Mutating a minibinder against a GIY-YIG domain protein

A tryptophan on a strand, with a loop phenylalanine nearby, marked the binding site on the target, a GIY-YIG domain-containing protein from Pseudomonadota. All structures and binding effects here were predicted by a model, and experiments might show otherwise.

Target sequence: MPAKAGIHGVSDQPFAWVYILASQKSGTLYVGVTTRLIERIAEHREGRAAGFTKRYKVDRLVHLEPFGDINDAIAREKGLKKWRRAWKVELIEKGNPDWRDLWYDLNR

Starting minibinder sequence: MTARQVARRFLRELRRRIRAWERRNGGRRPTRAEAVREARALAREMFRRRVVRRAGRQYERLARVAELTDRQAVALLPWLIVRQWEAAQ

Structure prediction before any mutation:
């Protein structure tokens, strides 16, 4: 069934999210931004998100940052993408030292 | 009402509630716990008890495993409330 833009109740707006995916503990990292968190993470996990995360199986949700404004989230995402890997690892481990998959905490 | 409209109303009312709290407390900004407490109180005024309880349980699980700034913590619970409200429709 084809989806129409903005009509299926899947949008989190006005909320937005910056997230970090990992392939495994201390593995390859991916930083993203979305206004449809559950659907976007599911796409990554199911291999339906094109490109890097599909190619390298980067699908474990290890870090989340909620925002009440998409522009703040976009600015944060752009900033994090410029960070050194070591700084991103430190950020992840501050709240999630075991690199647990946060997907299961979202979906319950 | 759409989930987006509900979310905007909730966040607007929460902002008003936080400003009032600050006035009563000498202009001090609330801590994370104080802001979340105000958000929970407002949610109980606006949403059914089951919605608030479910969102609260999710919040506690996520807050335990993620390091949130105070601003991020204030956004998380409202999002969870609206999500649970939408699921109950």

From helix 4 of the 89-residue binder, W79 lay against that aromatic pair, target W17 and F15, and reached target L37, I38 and L106. Binder helix 1 covered target P14 and F15, while helix 3 met the target's C-terminal tail. Each step mutated the running best, initially this starting design.

The first step, Q72→S, P78→T and W79→I, was predicted to be very harmful. In helix 4, Q72 had rested on target E65 and P66, P78 on target F15, and W79 across the hydrophobic patch. The variant could not be placed reliably, perhaps because too much packing surface went at once.

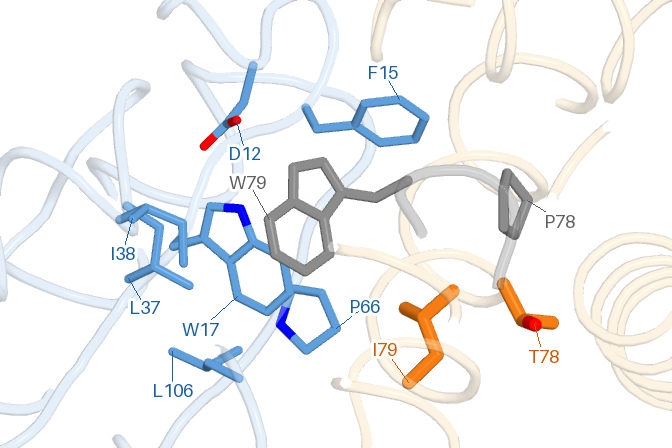
W79→I and P78→T on the earlier pose near target F15 and W17, with old side chains gray, new ones orange and target residues blue. These views use one predicted model apiece and draw its polar contacts as dashes; the text follows the consensus of the predictions, so the two can differ.

With R83→P and E86→L, the modelled interface deteriorated sharply. R83 had touched target I38 and hydrogen-bonded to the backbone of target L106, whereas E86 had no regular partner. No dependable pose emerged. Proline cannot donate that bond and may also have distorted helix 4.

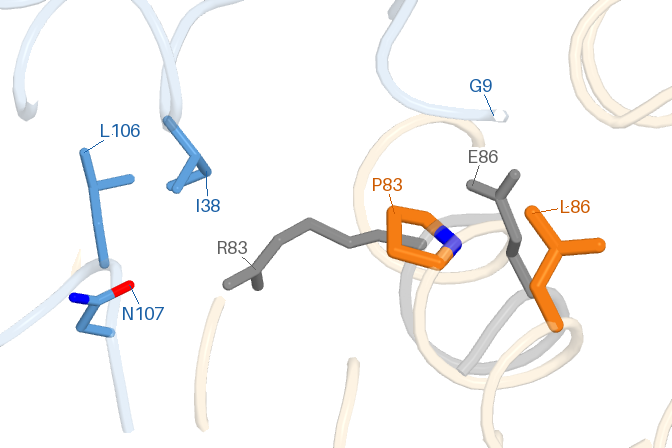
R83→P and E86→L on the earlier pose, near target I38 and L106.

V65→A, A66→I and A75→L were predicted to strengthen binding greatly, and all three were carried forward. In the binder's loop, A66 had only grazed target G95, but I66 settled against target L64 and L102. Next door, A65 retained only a trace of the valine's contact with L102. L75 kept the alanine's partners, target P66 and F67, while binder A7 lost target F15. The larger aliphatic side chains probably filled the nonpolar surface better, though their contributions could not be separated.

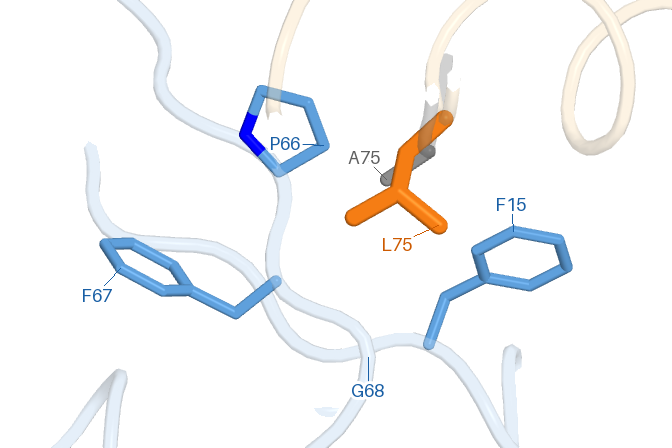
A75→L beside target P66 and F67.

Next came I66→S, Q72→Y and L76→M, whose predicted effect was strongly negative. S66 exchanged the isoleucine's packing for a hydrogen bond to the backbone of target L64. Y72 left target E65, kept P66, reached F67 and hydrogen-bonded to target D72, while M76 added target P66 to its W17 contact. Binder R61 lost its bond to target R108. The new contacts apparently could not repay the losses.

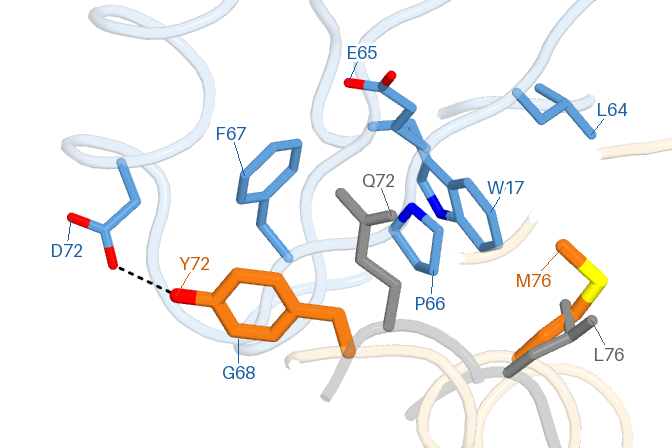
Q72→Y and L76→M among target W17, P66, F67 and D72.

Q58→K with W79→Y was expected to hurt badly. From helix 3, Q58 had hydrogen-bonded to the backbone of target D105, L106 and R108, and W79 had spanned the hydrophobic patch. With both anchors changed and no trustworthy pose, either mutation could have been responsible.

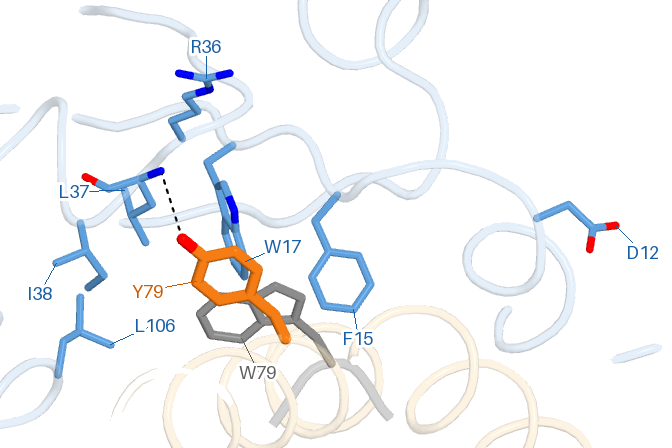
W79→Y with target F15, W17, L37 and I38.

The combination of Q58→F, Q72→H and W79→F was predicted to weaken binding severely. It altered the same anchors, plus the contact with target E65 and P66, and left the binder's position uncertain. A phenylalanine side chain cannot reproduce the glutamine's hydrogen bonds, which may have been part of the cost.

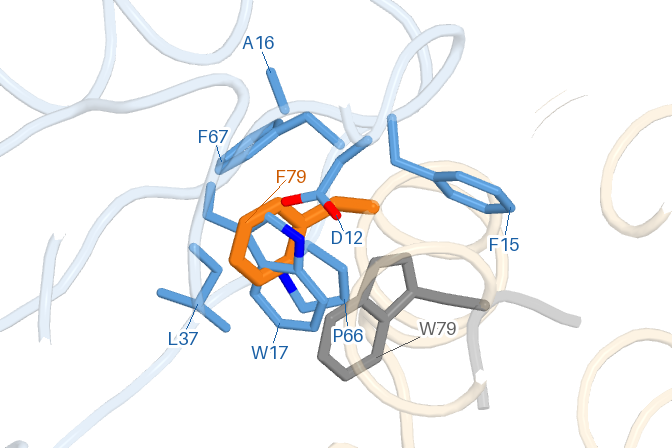
W79→F on the earlier pose, near target F15, W17 and L37.

E67→R and W79→I were predicted to be harmful, though less drastically. In the loop, R67 lay against target K94 as the glutamate had. I79 kept target F15 and W17 and gained P66, but gave up L37, I38 and L106. Binder T2 and R4 picked up target D12, while R8, Q58 and I66 lost target P14, D105 and L102, respectively. Isoleucine seemed a poor substitute for a broad ring.

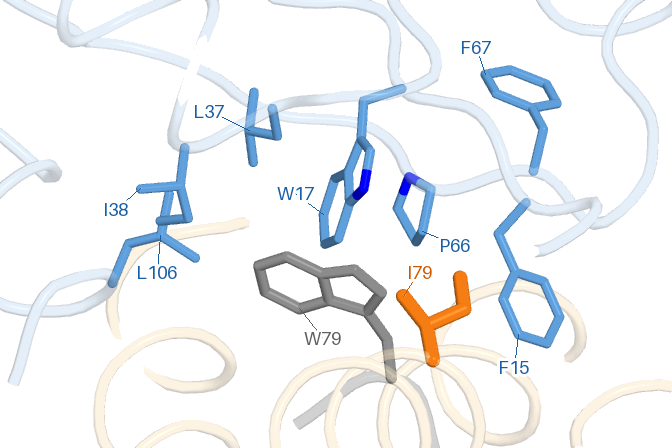
W79→I among target F15, W17, L37 and P66.

After A63→R, L75→F and W79→I, the modelled interface deteriorated markedly. Position 63 had no lasting contact before or after, and I79 again met target F15, W17 and P66. F75 lay on target G68 instead of P66 and F67, suggesting that its ring did not fit where leucine had. Despite some gains elsewhere, binder Q58, I66 and R83 lost contacts with target D105, L102 and L106, respectively.

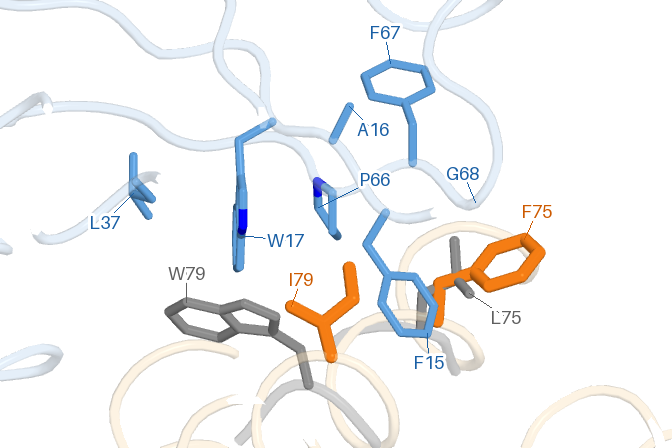
W79→I and L75→F near target W17, P66, F67 and G68.

E67→V with W79→Y was expected to help, and this variant became the running best. V67 kept target K94 and added L91, a natural partner for a nonpolar side chain. Y79 stayed on target F15 and W17, releasing L37, I38 and L106 but reaching D12. Tyrosine plausibly preserved the aromatic packing while offering a polar tip, although the gain could have come from either mutation. Its acceptance here cast suspicion on Q58→K in the earlier pairing.

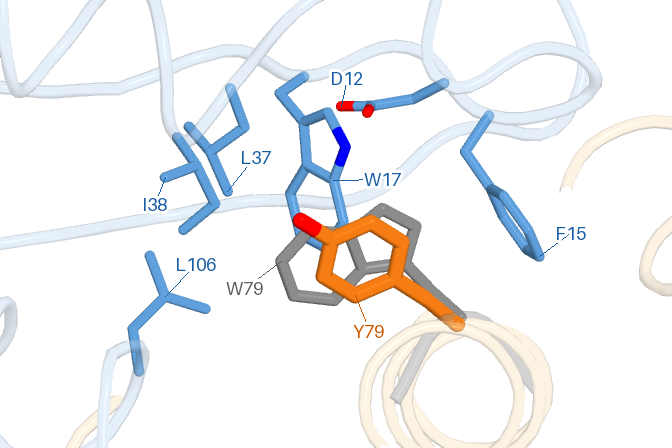
W79→Y beside target D12, F15 and W17.

For V51→I and R64→S, both in helix 3, the predicted effect was strongly negative. V51 had made no consistent contact and R64 had merely brushed target G95, yet the variant had no reliable pose. The contacts did not explain this result.

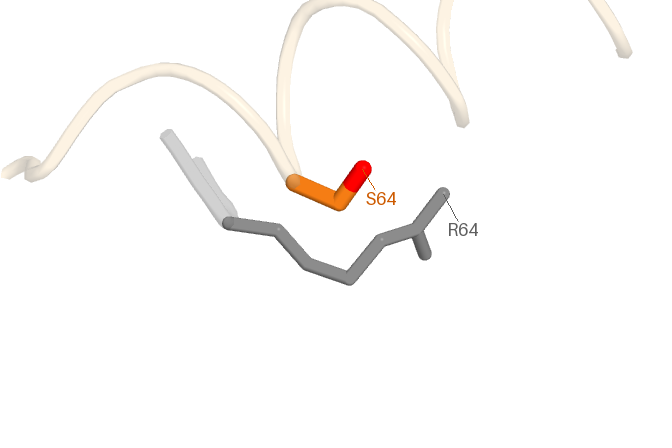
R64→S, with no target residue close enough to draw.

A7→I, I66→T and P78→D were predicted to be very harmful. A7 had faced target P14 and F15, I66 target L64 and L102, and P78 target F15. No convincing complex formed in the model. Crowding at position 7, or added polarity against nonpolar partners at the other two, could have been the cause.

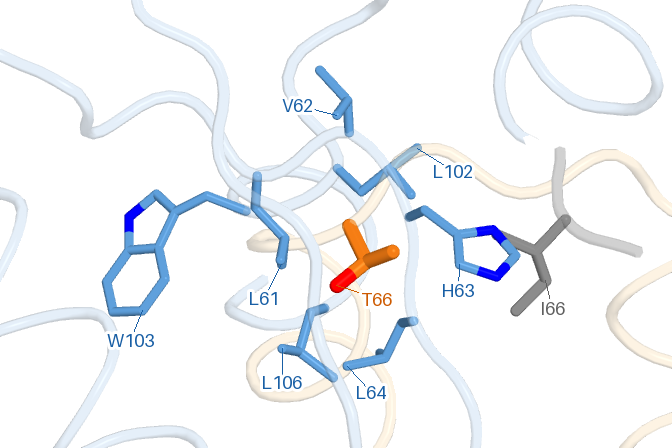
I66→T on the earlier pose, near target L64 and L102.

The following step, I66→F, L76→V and Y79→E, was expected to hurt greatly. It changed the residue on target L64 and L102, shortened the one on target W17, and replaced the ring near target D12 with a carboxylate. The pose was unresolved, so lost packing and charge repulsion remained only plausible explanations.

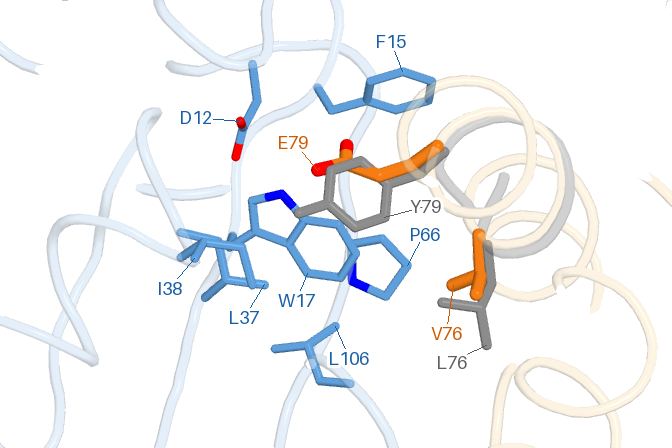
Y79→E and L76→V on the earlier pose, near target D12, F15 and W17.

Q5→E, L75→N and R83→Q were predicted to weaken binding substantially. Q5 had lacked a stable partner and R83 by now only skimmed target I38, but L75 had covered target P66 and F67. Although the variant could not be positioned with confidence, a polar amide on that nonpolar surface seemed the likeliest problem.

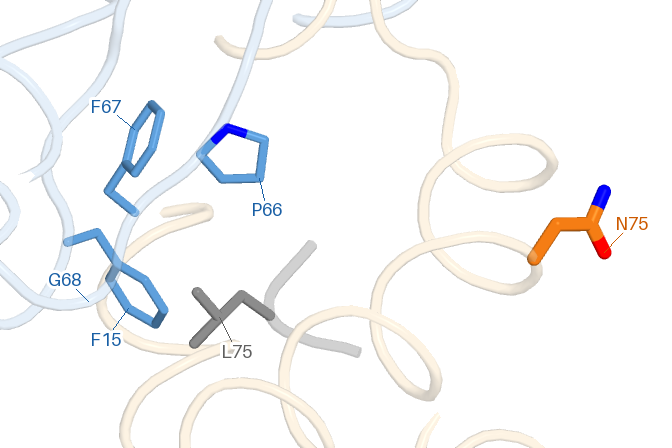
L75→N on the earlier pose, beside target P66 and F67.

With Q58→K and R71→E, the modelled interface deteriorated severely, leaving no credible pose. Q58 had hydrogen-bonded to the backbone of target L106 and R108, whereas R71 in helix 4 had no persistent contact. Lysine, longer and unable to accept a hydrogen bond, probably could not stand in for the amide.

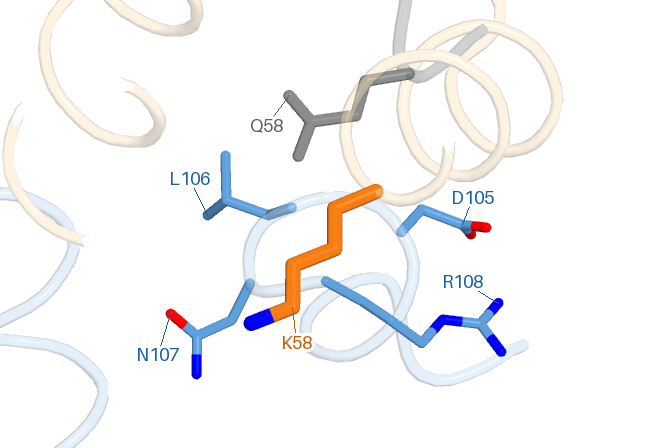
Q58→K on the earlier pose, near target L106 and R108.

Pairing R40→L with Q58→K also had a large negative predicted effect. R40 in helix 2 had not engaged the target steadily, and again no pose was dependable. Similar results with different companions pointed to the loss of Q58's bonds to the tail, though lysine was never tried alone.

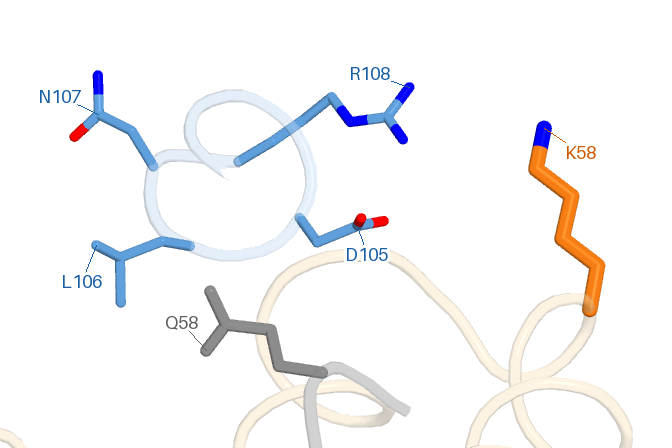
Q58→K on the earlier pose, alongside target D105 through R108.

Y79→A and L80→P were predicted to be highly harmful. Alanine removed the ring that had lain on target D12, F15 and W17. L80 had scarcely reached target L106, but proline there may have disrupted helix 4. The binder's placement became uncertain.

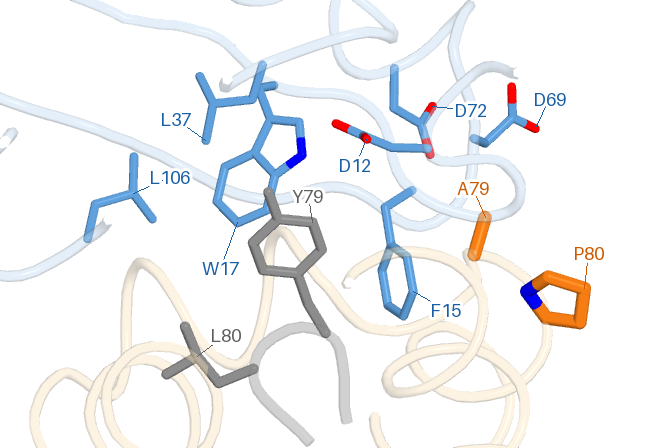
Y79→A and L80→P on the earlier pose, near target F15, W17 and L106.

R8→K, R61→Y and I66→L were expected to hurt considerably. R8 had leaned on target P14, R61 had formed a salt bridge with target D105, and I66 had fitted against target L64 and L102. Tyrosine could not supply the charge for that bridge, but without a reliable pose the two conservative mutations could not be cleared either.

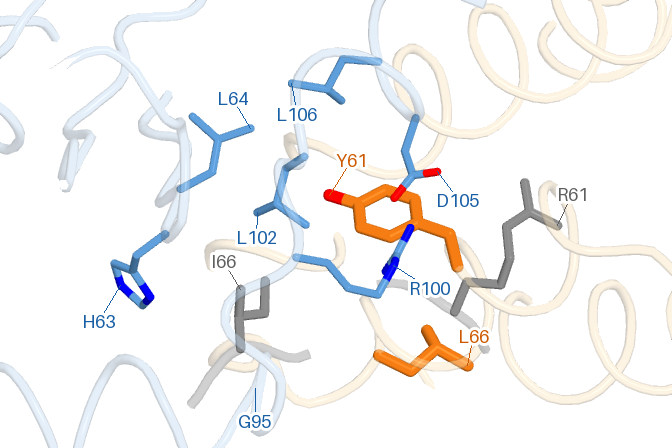
R61→Y and I66→L with target L64, L102 and D105.

A7→V and Q58→E were predicted to weaken binding greatly. The binder shifted, and V7 did not hold the alanine's contacts with target P14 and F15. E58 touched target L106 and N107 and hydrogen-bonded to N107 in place of L106 and R108. New interactions appeared, including a salt bridge from binder R8 to target D12, but binder R4 lost target Q13, L11 lost target F15, and R61 lost its salt bridge. Extra bulk at position 7 or charge at 58 may have forced a poorer fit.

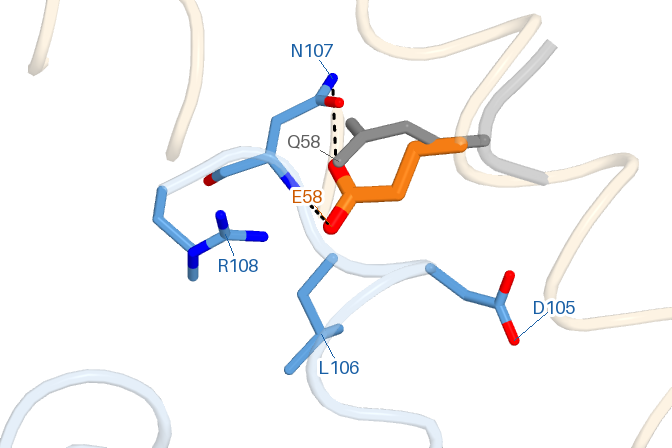
Q58→E beside target L106, N107 and R108.

The best design overall carried V65→A, A66→I, E67→V, A75→L and W79→Y. Its interface was modelled with confidence and was predicted to be far better than the starting one.

Final sequence: MTARQVARRFLRELRRRIRAWERRNGGRRPTRAEAVREARALAREMFRRRVVRRAGRQYERLARAIVLTDRQAVLLLPYLIVRQWEAAQ

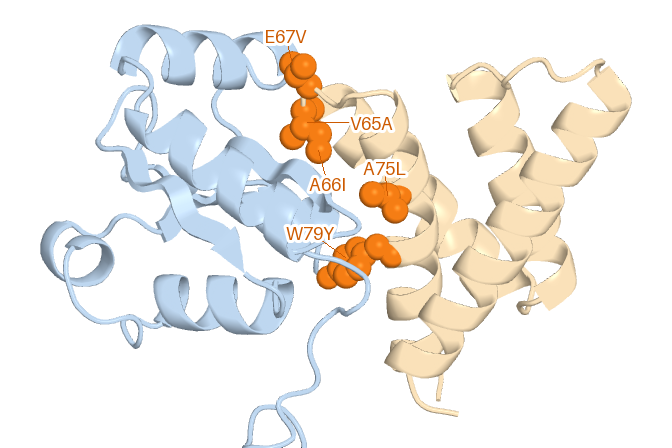
The final complex, with the target pale blue, the binder pale orange and side chains that differ from the start as orange spheres.

The predictions favored a binder that covered the target's nonpolar patches and held its tail through polar side chains, although mutations always came in groups and each assignment remained an inference. The packing was best served by aliphatic residues: I66 on target L64 and L102, V67 on target L91 and K94, L75 on target P66 and F67, and L76 on target W17. Position 79 suited tyrosine or tryptophan against target F15 and W17, supported by a small A7, together with L11 and P78, around the target's P14 and F15 loop. At the tail, the predictions favored the neutral amide of Q58 for backbone hydrogen bonds and the positive charge of R61 opposite target D105. They argued against replacing Q58, placing polar residues at 66 or 75, enlarging 7 or putting a ring at 75, removing the ring at 79, and introducing new prolines into helix 4.